A lone tryptophan sits among the acidic side chains of this binding site, on a strand next to a helical stretch rich in glutamate and aspartate. The target is a DUF2004 domain-containing protein from Gemella morbillorum, and the binder is an antibody Fv.

Target sequence: MTTLWYDSGYEFKVGVLDTFAEFLRNSENYFEKAKEALKCYLKEDDQYIVFHEEELELDISDEICEFVKQMKVELISLWAGENFISVDFMINPEESDQILCVKFNDGLEVESIDWES

Starting design: VH: QVQLVQSGAEVKKPGASVKVSCKASGYTSKYAITQWVRQAPGQGLEWMGEIRDKRGITEYTENFKDRVTMTRDTSTSTVYMELSSLRSEDTAVYYCARTQRDYETKPLRAVWGQGTLVTVSS VL: DIQMTQSPSSLSASVGDRVTITCGASENIIFLLNWYQQKPGKAPKLLIYGAKSLEDGVPSRFSGSGSGTDFTLTISSLQPEDFATYYCQNKYSYPKTFGQGTKVEIK

This is the structural model for those sequences.
């Protein structure tokens, strides 16, 4: 699912819309870029993996590369006012509401990853 | 609050080994990562390696790989760092630092032990 | 190994000054960078994690910015208790190297 966010009365800039169009046109490449950043994030902080393995007892891989390979893109949010894009990744959306939100800056580089629910 | 208490200062001769303990108290996550960082007198911080509580997986800086062993005892919430074949240049303060998420929030937390002075002299 | 280069190595500033410290990474580390404060005789203290996120209990005059290879720690209005050495740390890959430190002194 893809959602566009903007404040009432916001005037869309051509550069912002061009950035969103580029992202959507090449979304699979940007998803792979997000997944590479997710691997590094999980090597630093593997708590999202551990939570799903130990607390929810899901049958999932505890190996980081396989775990990230199984993650699913559930939402793309295009933030016009702030000029960034966020992608919500989930390991098992049917049994877990836990999200790793990957944010891309206006240069389409990964800027942050946050664990949300 | 999580607090880390390290074992006391040690004086060692060259060629000996030292084992520094780092005990966590207060609310602790069983999924924590503990890094070890040393600081020679008047110098900056040097990352030595880390250990993951849950799985005991370790990563060491190449310079220490052959001399350092990090272990944990999850029943006592204690992590250990053992450095062997000590040299005078190993004289430093050794810190443990624990990173975990709070169980009711999701911010990353880092707590540092008070440091352990290890002096290596003949 | 990723090298973390801080600038300047030391600085002197007056209470109330805006202080900026930079940290450059030899490779792209995305946002996986921490900032620490260390006062003489004390253990380091986490200020900023993930390049920009303020740790609980850290005053709002501290802020972090940057991604990729260029990172900045800013103190908007220097206070007497901000006398310290500041370190950045790579959290992207092993070894999780520190910068060499920046000592902040009051004029």

Binder residues are marked HC (heavy chain) or LC (light chain), and unmarked residues are the target's. Numbering runs sequentially along each chain, not by an antibody scheme. Every structure and outcome here comes from computation, not from measurement. Each variant is made from, and compared with, the incumbent, the best design so far.

## Variant 1: HC 108

Q: HC L108, in CDR-H3, only grazes D45. What does HC L108→R do?

A: Computed binding stays about level, and the starting design remains the incumbent. An arginine might be expected to pair with the nearby acids, but the modelled structure is too uncertain to show whether it does.

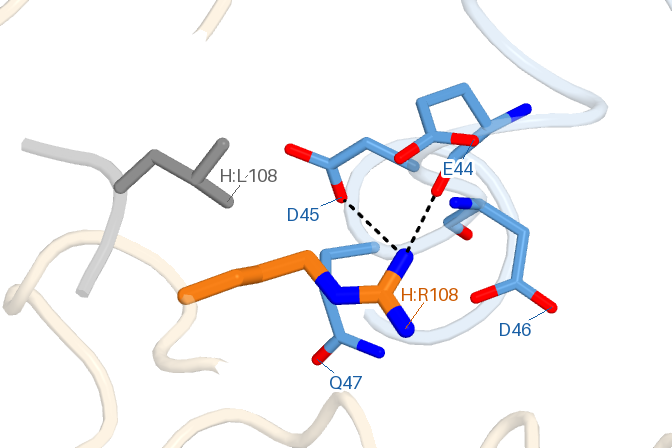
HC L108→R near E44, D45, D46 and Q47, with the old side chain gray, the new one orange and target residues blue. Only one of the repeated predictions is pictured each time, with dashes for its possible hydrogen bonds; the text counts only contacts that most of the models share.

## Variant 2: LC 92

Q: LC Y92, in CDR-L3, rests against C40. What follows from LC Y92→Q?

A: The modelled interaction is essentially unchanged, so the edit is dropped. Glutamine hardly reaches C40, which suggests that the ring's contact there contributes little.

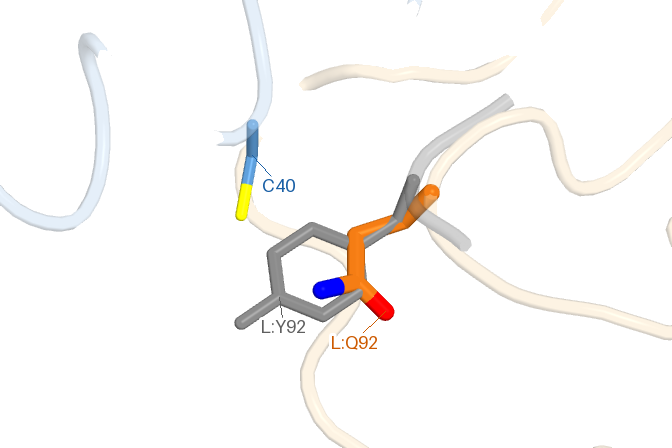
LC Y92→Q beside C40.

## Variant 3: LC 31

Q: LC F31, in CDR-L1, lies across V110, E111, S112 and I113. How does LC F31→L fare?

A: It is predicted to bind more weakly, and phenylalanine stays. The new contacts cannot be placed reliably, but a broad, flat ring probably covers this stretch of strand better than a smaller, branched side chain.

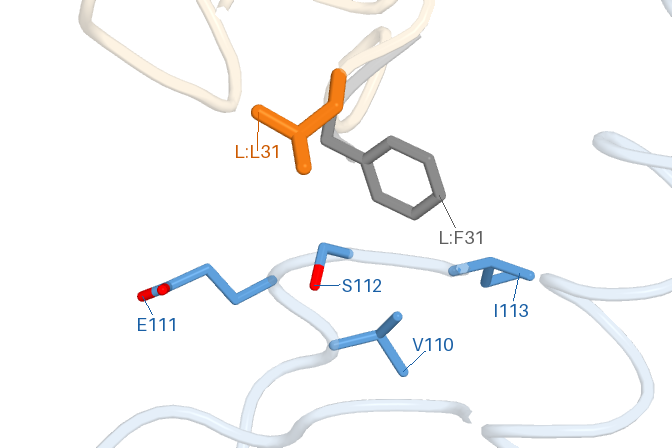
LC F31→L with V110, E111, S112 and I113.

## Variant 4: HC 33

Q: HC I33, in CDR-H1, makes only glancing contact with E44 and D45. What happens with HC I33→K?

A: Computed binding goes up, and this variant becomes the incumbent. The lysine forms a salt bridge with E44 and a hydrogen bond to its backbone. The likely gain comes from putting a long, positive side chain where a hydrophobic one offered the acids no partner.

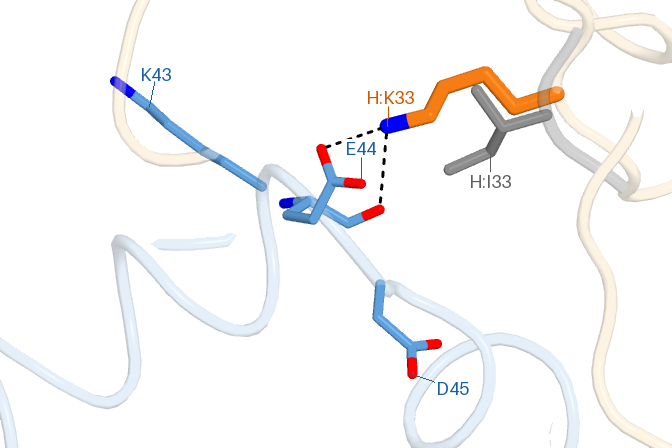
HC I33→K with K43, E44 and D45.

## Variant 5: HC 54 and HC 103

Q: HC K54, in CDR-H2, forms a salt bridge with E54. HC Y103, in CDR-H3, hydrogen-bonds to Q47 and touches F51, E55 and W115. What comes of HC K54→H together with HC Y103→P?

A: The modelled interaction gets stronger, and both edits are carried forward. Histidine has no steady target contact, proline keeps only F51, and HC Y31 loses a hydrogen bond to E54. These contacts do not explain the gain, and neither edit can be credited alone.

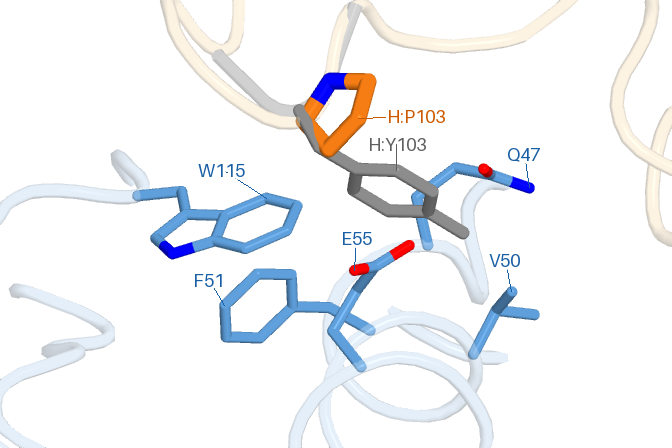
HC Y103→P with Q47, V50, F51, E55 and W115.

## Variant 6: HC 103

Q: HC P103 now sits against F51. What is the effect of HC P103→D?

A: Computed binding goes down, so proline stays. Aspartate finds no lasting partner. Elsewhere, HC K30 gains a salt bridge with E54 and HC E104 meets W115, but packing is lost between HC R101 and D45, HC K106 and W115, and LC L32 and Y41. A carboxylate probably suits neither the aromatic F51 nor the surrounding acids.

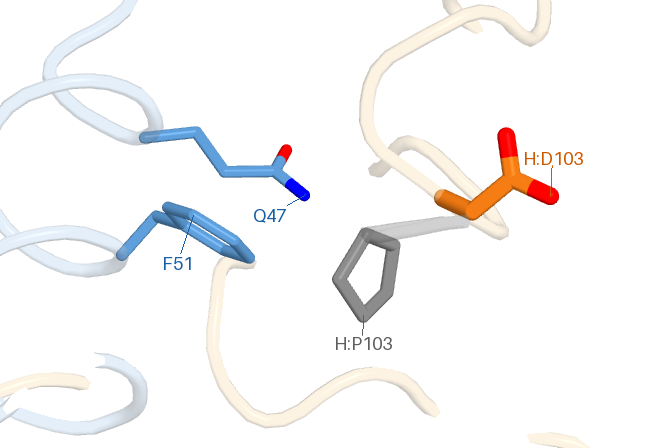
HC P103→D with Q47 and F51.

## Variant 7: HC 103

Q: Starting from the same proline against F51, what does HC P103→R do?

A: This variant is predicted to bind more weakly and is set aside. Arginine lies against E55 and forms a salt bridge with it, but the F51 contact goes, as does the packing of HC R101 against D45. With both charges faring worse than proline, nonpolar contact with F51 may matter more here than an ion pair.

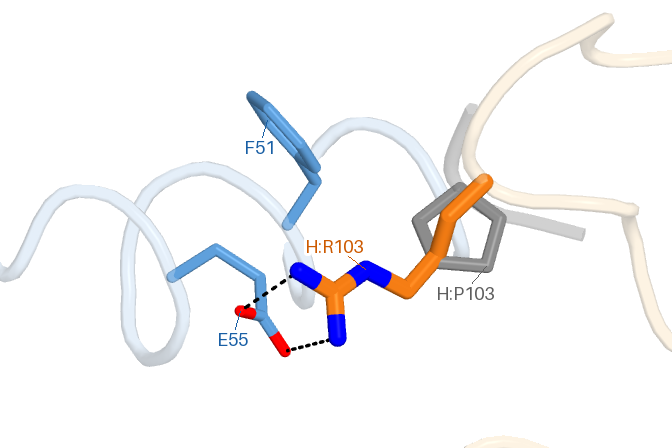
HC P103→R with F51 and E55.

## Variant 8: HC 101

Q: HC R101, in CDR-H3, forms a salt bridge with D45, hydrogen-bonds to Y41 and presses against D45, Q47 and W115. What follows from HC R101→A?

A: The modelled interaction gets much weaker, and the incumbent stands. No dependable structure emerges. Alanine presumably lacks the reach, charge and hydrogen-bond donors that let arginine engage these residues at once.

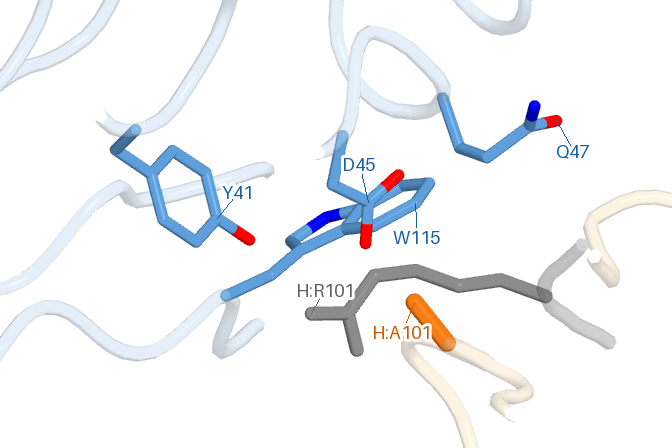
HC R101→A with Y41, D45, Q47 and W115.

## Variant 9: HC 101 and LC 30

Q: HC R101 holds those same contacts, while LC I30, in CDR-L1, touches A37. How does HC R101→E fare with LC I30→F?

A: Computed binding goes down sharply, and neither edit is kept. The bound arrangement is uncertain. Placing an acid beside D45 is a plausible cause, given the alanine result, but the phenylalanine's share cannot be separated.

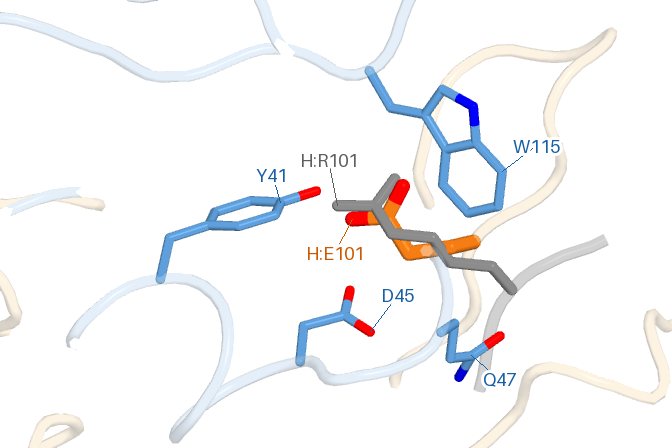
HC R101→E with Y41, D45, Q47 and W115.

## Variant 10: LC 52

Q: LC K52, in CDR-L2, makes a salt bridge with E111. What happens with LC K52→F?

A: The variant is predicted to bind far more weakly, so lysine is retained. Its contacts cannot be read with confidence, but a phenyl ring cannot replace the ion pair and probably leaves E111 without a partner.

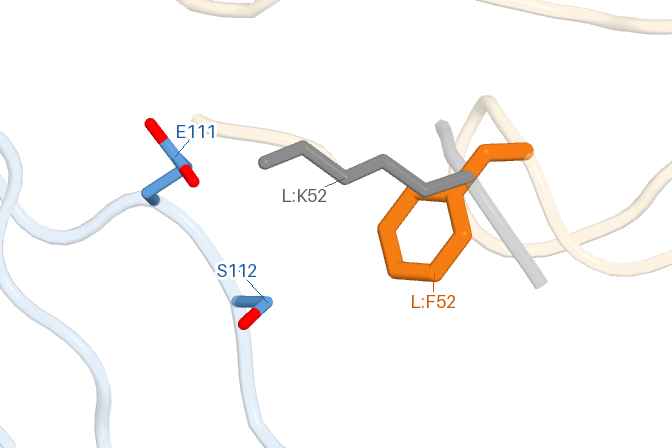
LC K52→F with E111 and S112.

## Variant 11: LC 32

Q: LC L32, in CDR-L1, nestles against C40 and Y41. What does LC L32→I do?

A: Computed binding goes down steeply, and leucine stays. Isoleucine touches C40 and E44 but not Y41, and the binder shifts on the target, with HC E50 no longer close to the like-charged E44. The two side chains are isomers, so shape is the likely issue: branching next to the backbone may spoil the fit against Y41.

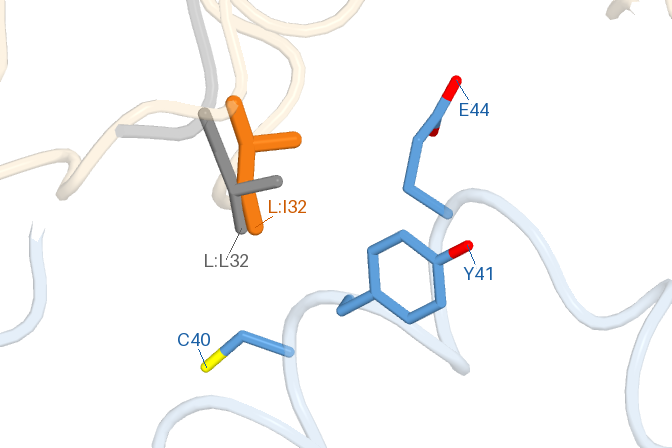
LC L32→I with C40, Y41 and E44.

## Variant 12: LC 91

Q: LC K91, in CDR-L3, lies along E44 and forms a salt bridge with it. What comes of LC K91→Y?

A: The modelled interaction gets far weaker, and the edit is discarded. There is no trustworthy structure to inspect. Tyrosine removes a positive charge from the lysine cluster around E44, and its ring may also crowd that spot.

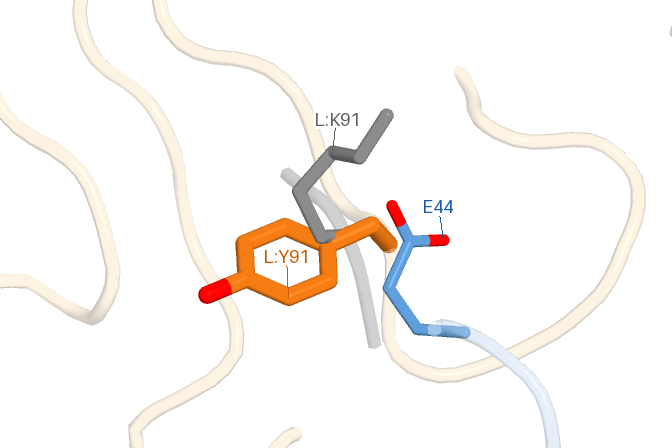
LC K91→Y beside E44.

## Variant 13: LC 32

Q: With LC L32 still against C40 and Y41, how does LC L32→V fare?

A: It is predicted to bind much more weakly, leaving the incumbent in place. The new contacts are unresolved. Valine is shorter than leucine and branches early, like isoleucine, so both results suggest a need for leucine's particular reach and shape.

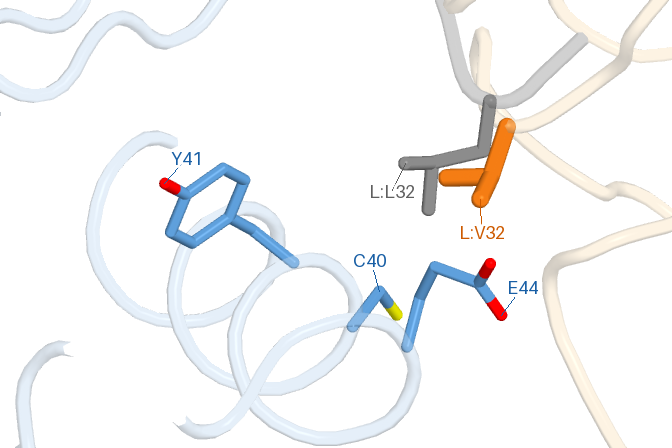
LC L32→V with C40, Y41 and E44.

## Variant 14: HC 31 and LC 91

Q: HC Y31, in CDR-H1, leans on V50 and E54, and LC K91 pairs with E44. What follows from HC Y31→L plus LC K91→R?

A: Computed binding goes down, and both edits are dropped. Leucine touches Q47 and V50, while arginine preserves the packing and salt bridge with E44. Elsewhere, LC L32 loses Y41, and HC E50 is no longer near E44. The bulkier arginine might disturb its neighbors, but either edit could be responsible.

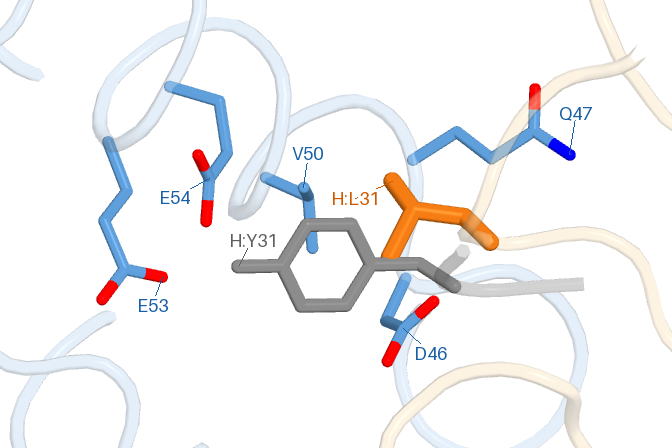
HC Y31→L with D46, Q47, V50, E53 and E54.

## Variant 15: HC 33 and HC 103

Q: HC K33 engages E44 through packing, a salt bridge and a hydrogen bond to its backbone, and HC P103 touches F51. What happens when HC K33→R accompanies HC P103→R?

A: The modelled interaction gets much weaker, so the incumbent holds. HC R33 touches E44 and hydrogen-bonds to the backbone of K43 and E44, but lacks the salt bridge. HC R103 again trades F51 for E55. The drop exceeds that from HC P103→R alone, suggesting that lysine fits E44 better than arginine does from HC 33.

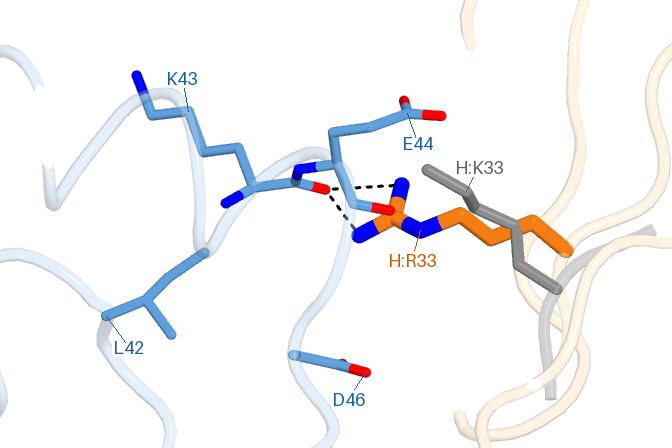
HC K33→R with L42, K43, E44 and D46.

## Variant 16: HC 31

Q: HC Y31 still rests on V50 and E54. What is the effect of HC Y31→P?

A: The variant is predicted to bind more tightly and takes over as incumbent. Proline keeps the V50 contact, and its backbone hydrogen-bonds to Q47. HC K30 gains a salt bridge with E55, while HC H54 now touches V50 and hydrogen-bonds to E53. Proline restricts the backbone and may hold the loop in a shape that helps its neighbors engage.

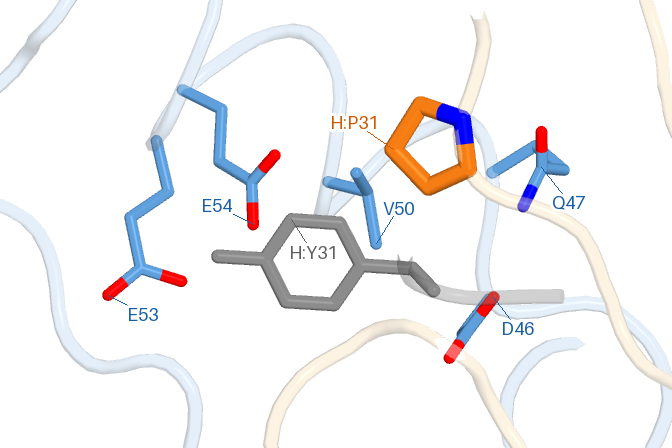
HC Y31→P with D46, Q47, V50, E53 and E54.

## Variant 17: HC 103

Q: In this incumbent, HC P103 touches F51 and W115. What does HC P103→W do?

A: Computed binding goes up, and the edit is kept. Tryptophan spreads over V50, F51, E55 and W115 and hydrogen-bonds to Q47. The backbone of HC R101 also bonds to Q47, although HC K30 loses its bridge to E55 and HC K106 its contact with E116. The indole probably fills this largely nonpolar patch more fully than proline, without the charge of aspartate or arginine. The original tyrosine made similar contacts but is never compared with it directly.

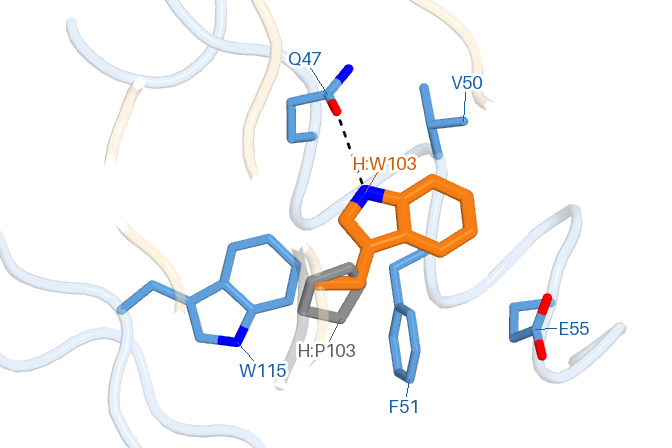
HC P103→W with Q47, V50, F51, E55 and W115.

## The resulting design

Variant 17 is the best overall and is predicted to bind far more tightly than the start, with a confidently modelled interface. It carries HC Y31→P, HC I33→K, HC K54→H and HC Y103→W.

Final design: VH: QVQLVQSGAEVKKPGASVKVSCKASGYTSKPAKTQWVRQAPGQGLEWMGEIRDHRGITEYTENFKDRVTMTRDTSTSTVYMELSSLRSEDTAVYYCARTQRDWETKPLRAVWGQGTLVTVSS VL: DIQMTQSPSSLSASVGDRVTITCGASENIIFLLNWYQQKPGKAPKLLIYGAKSLEDGVPSRFSGSGSGTDFTLTISSLQPEDFATYYCQNKYSYPKTFGQGTKVEIK

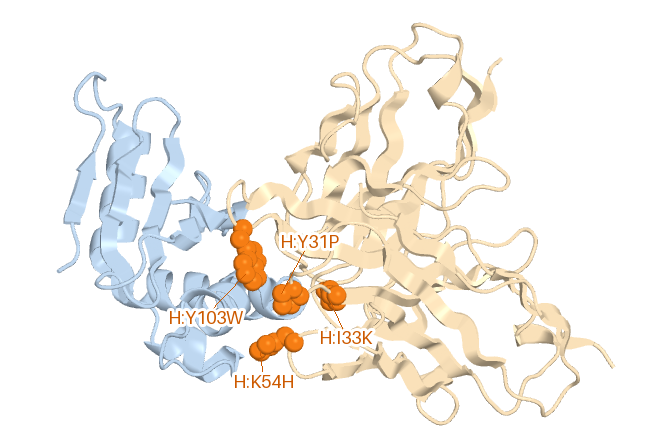
The whole final complex, with the target pale blue, the binder pale orange and side chains that differ from the start as orange spheres.

## What this target wants

The predictions favor positive side chains aimed at particular acids: arginine at HC 101 for D45, lysines at HC 33 and LC 91 for E44, and lysine at LC 52 for E111. They also favor closely fitted nonpolar contacts, with tryptophan at HC 103 against F51 and W115, phenylalanine at LC 31 across V110 to I113, and leucine at LC 32 against C40 and Y41. Proline suits HC 31, beside V50. Histidine at HC 54 ends up contacting V50, E53 and D62, though its own effect is never isolated. HC 108 and LC 92 each tolerate the one edit tried.

The predictions argue against removing the charges that face E44, D45 and E111, swapping the LC 31 ring for leucine, or putting an early-branching side chain at LC 32. They also disfavor either charge at HC 103: even on this acidic target, a new salt bridge need not raise computed binding when it displaces nonpolar packing.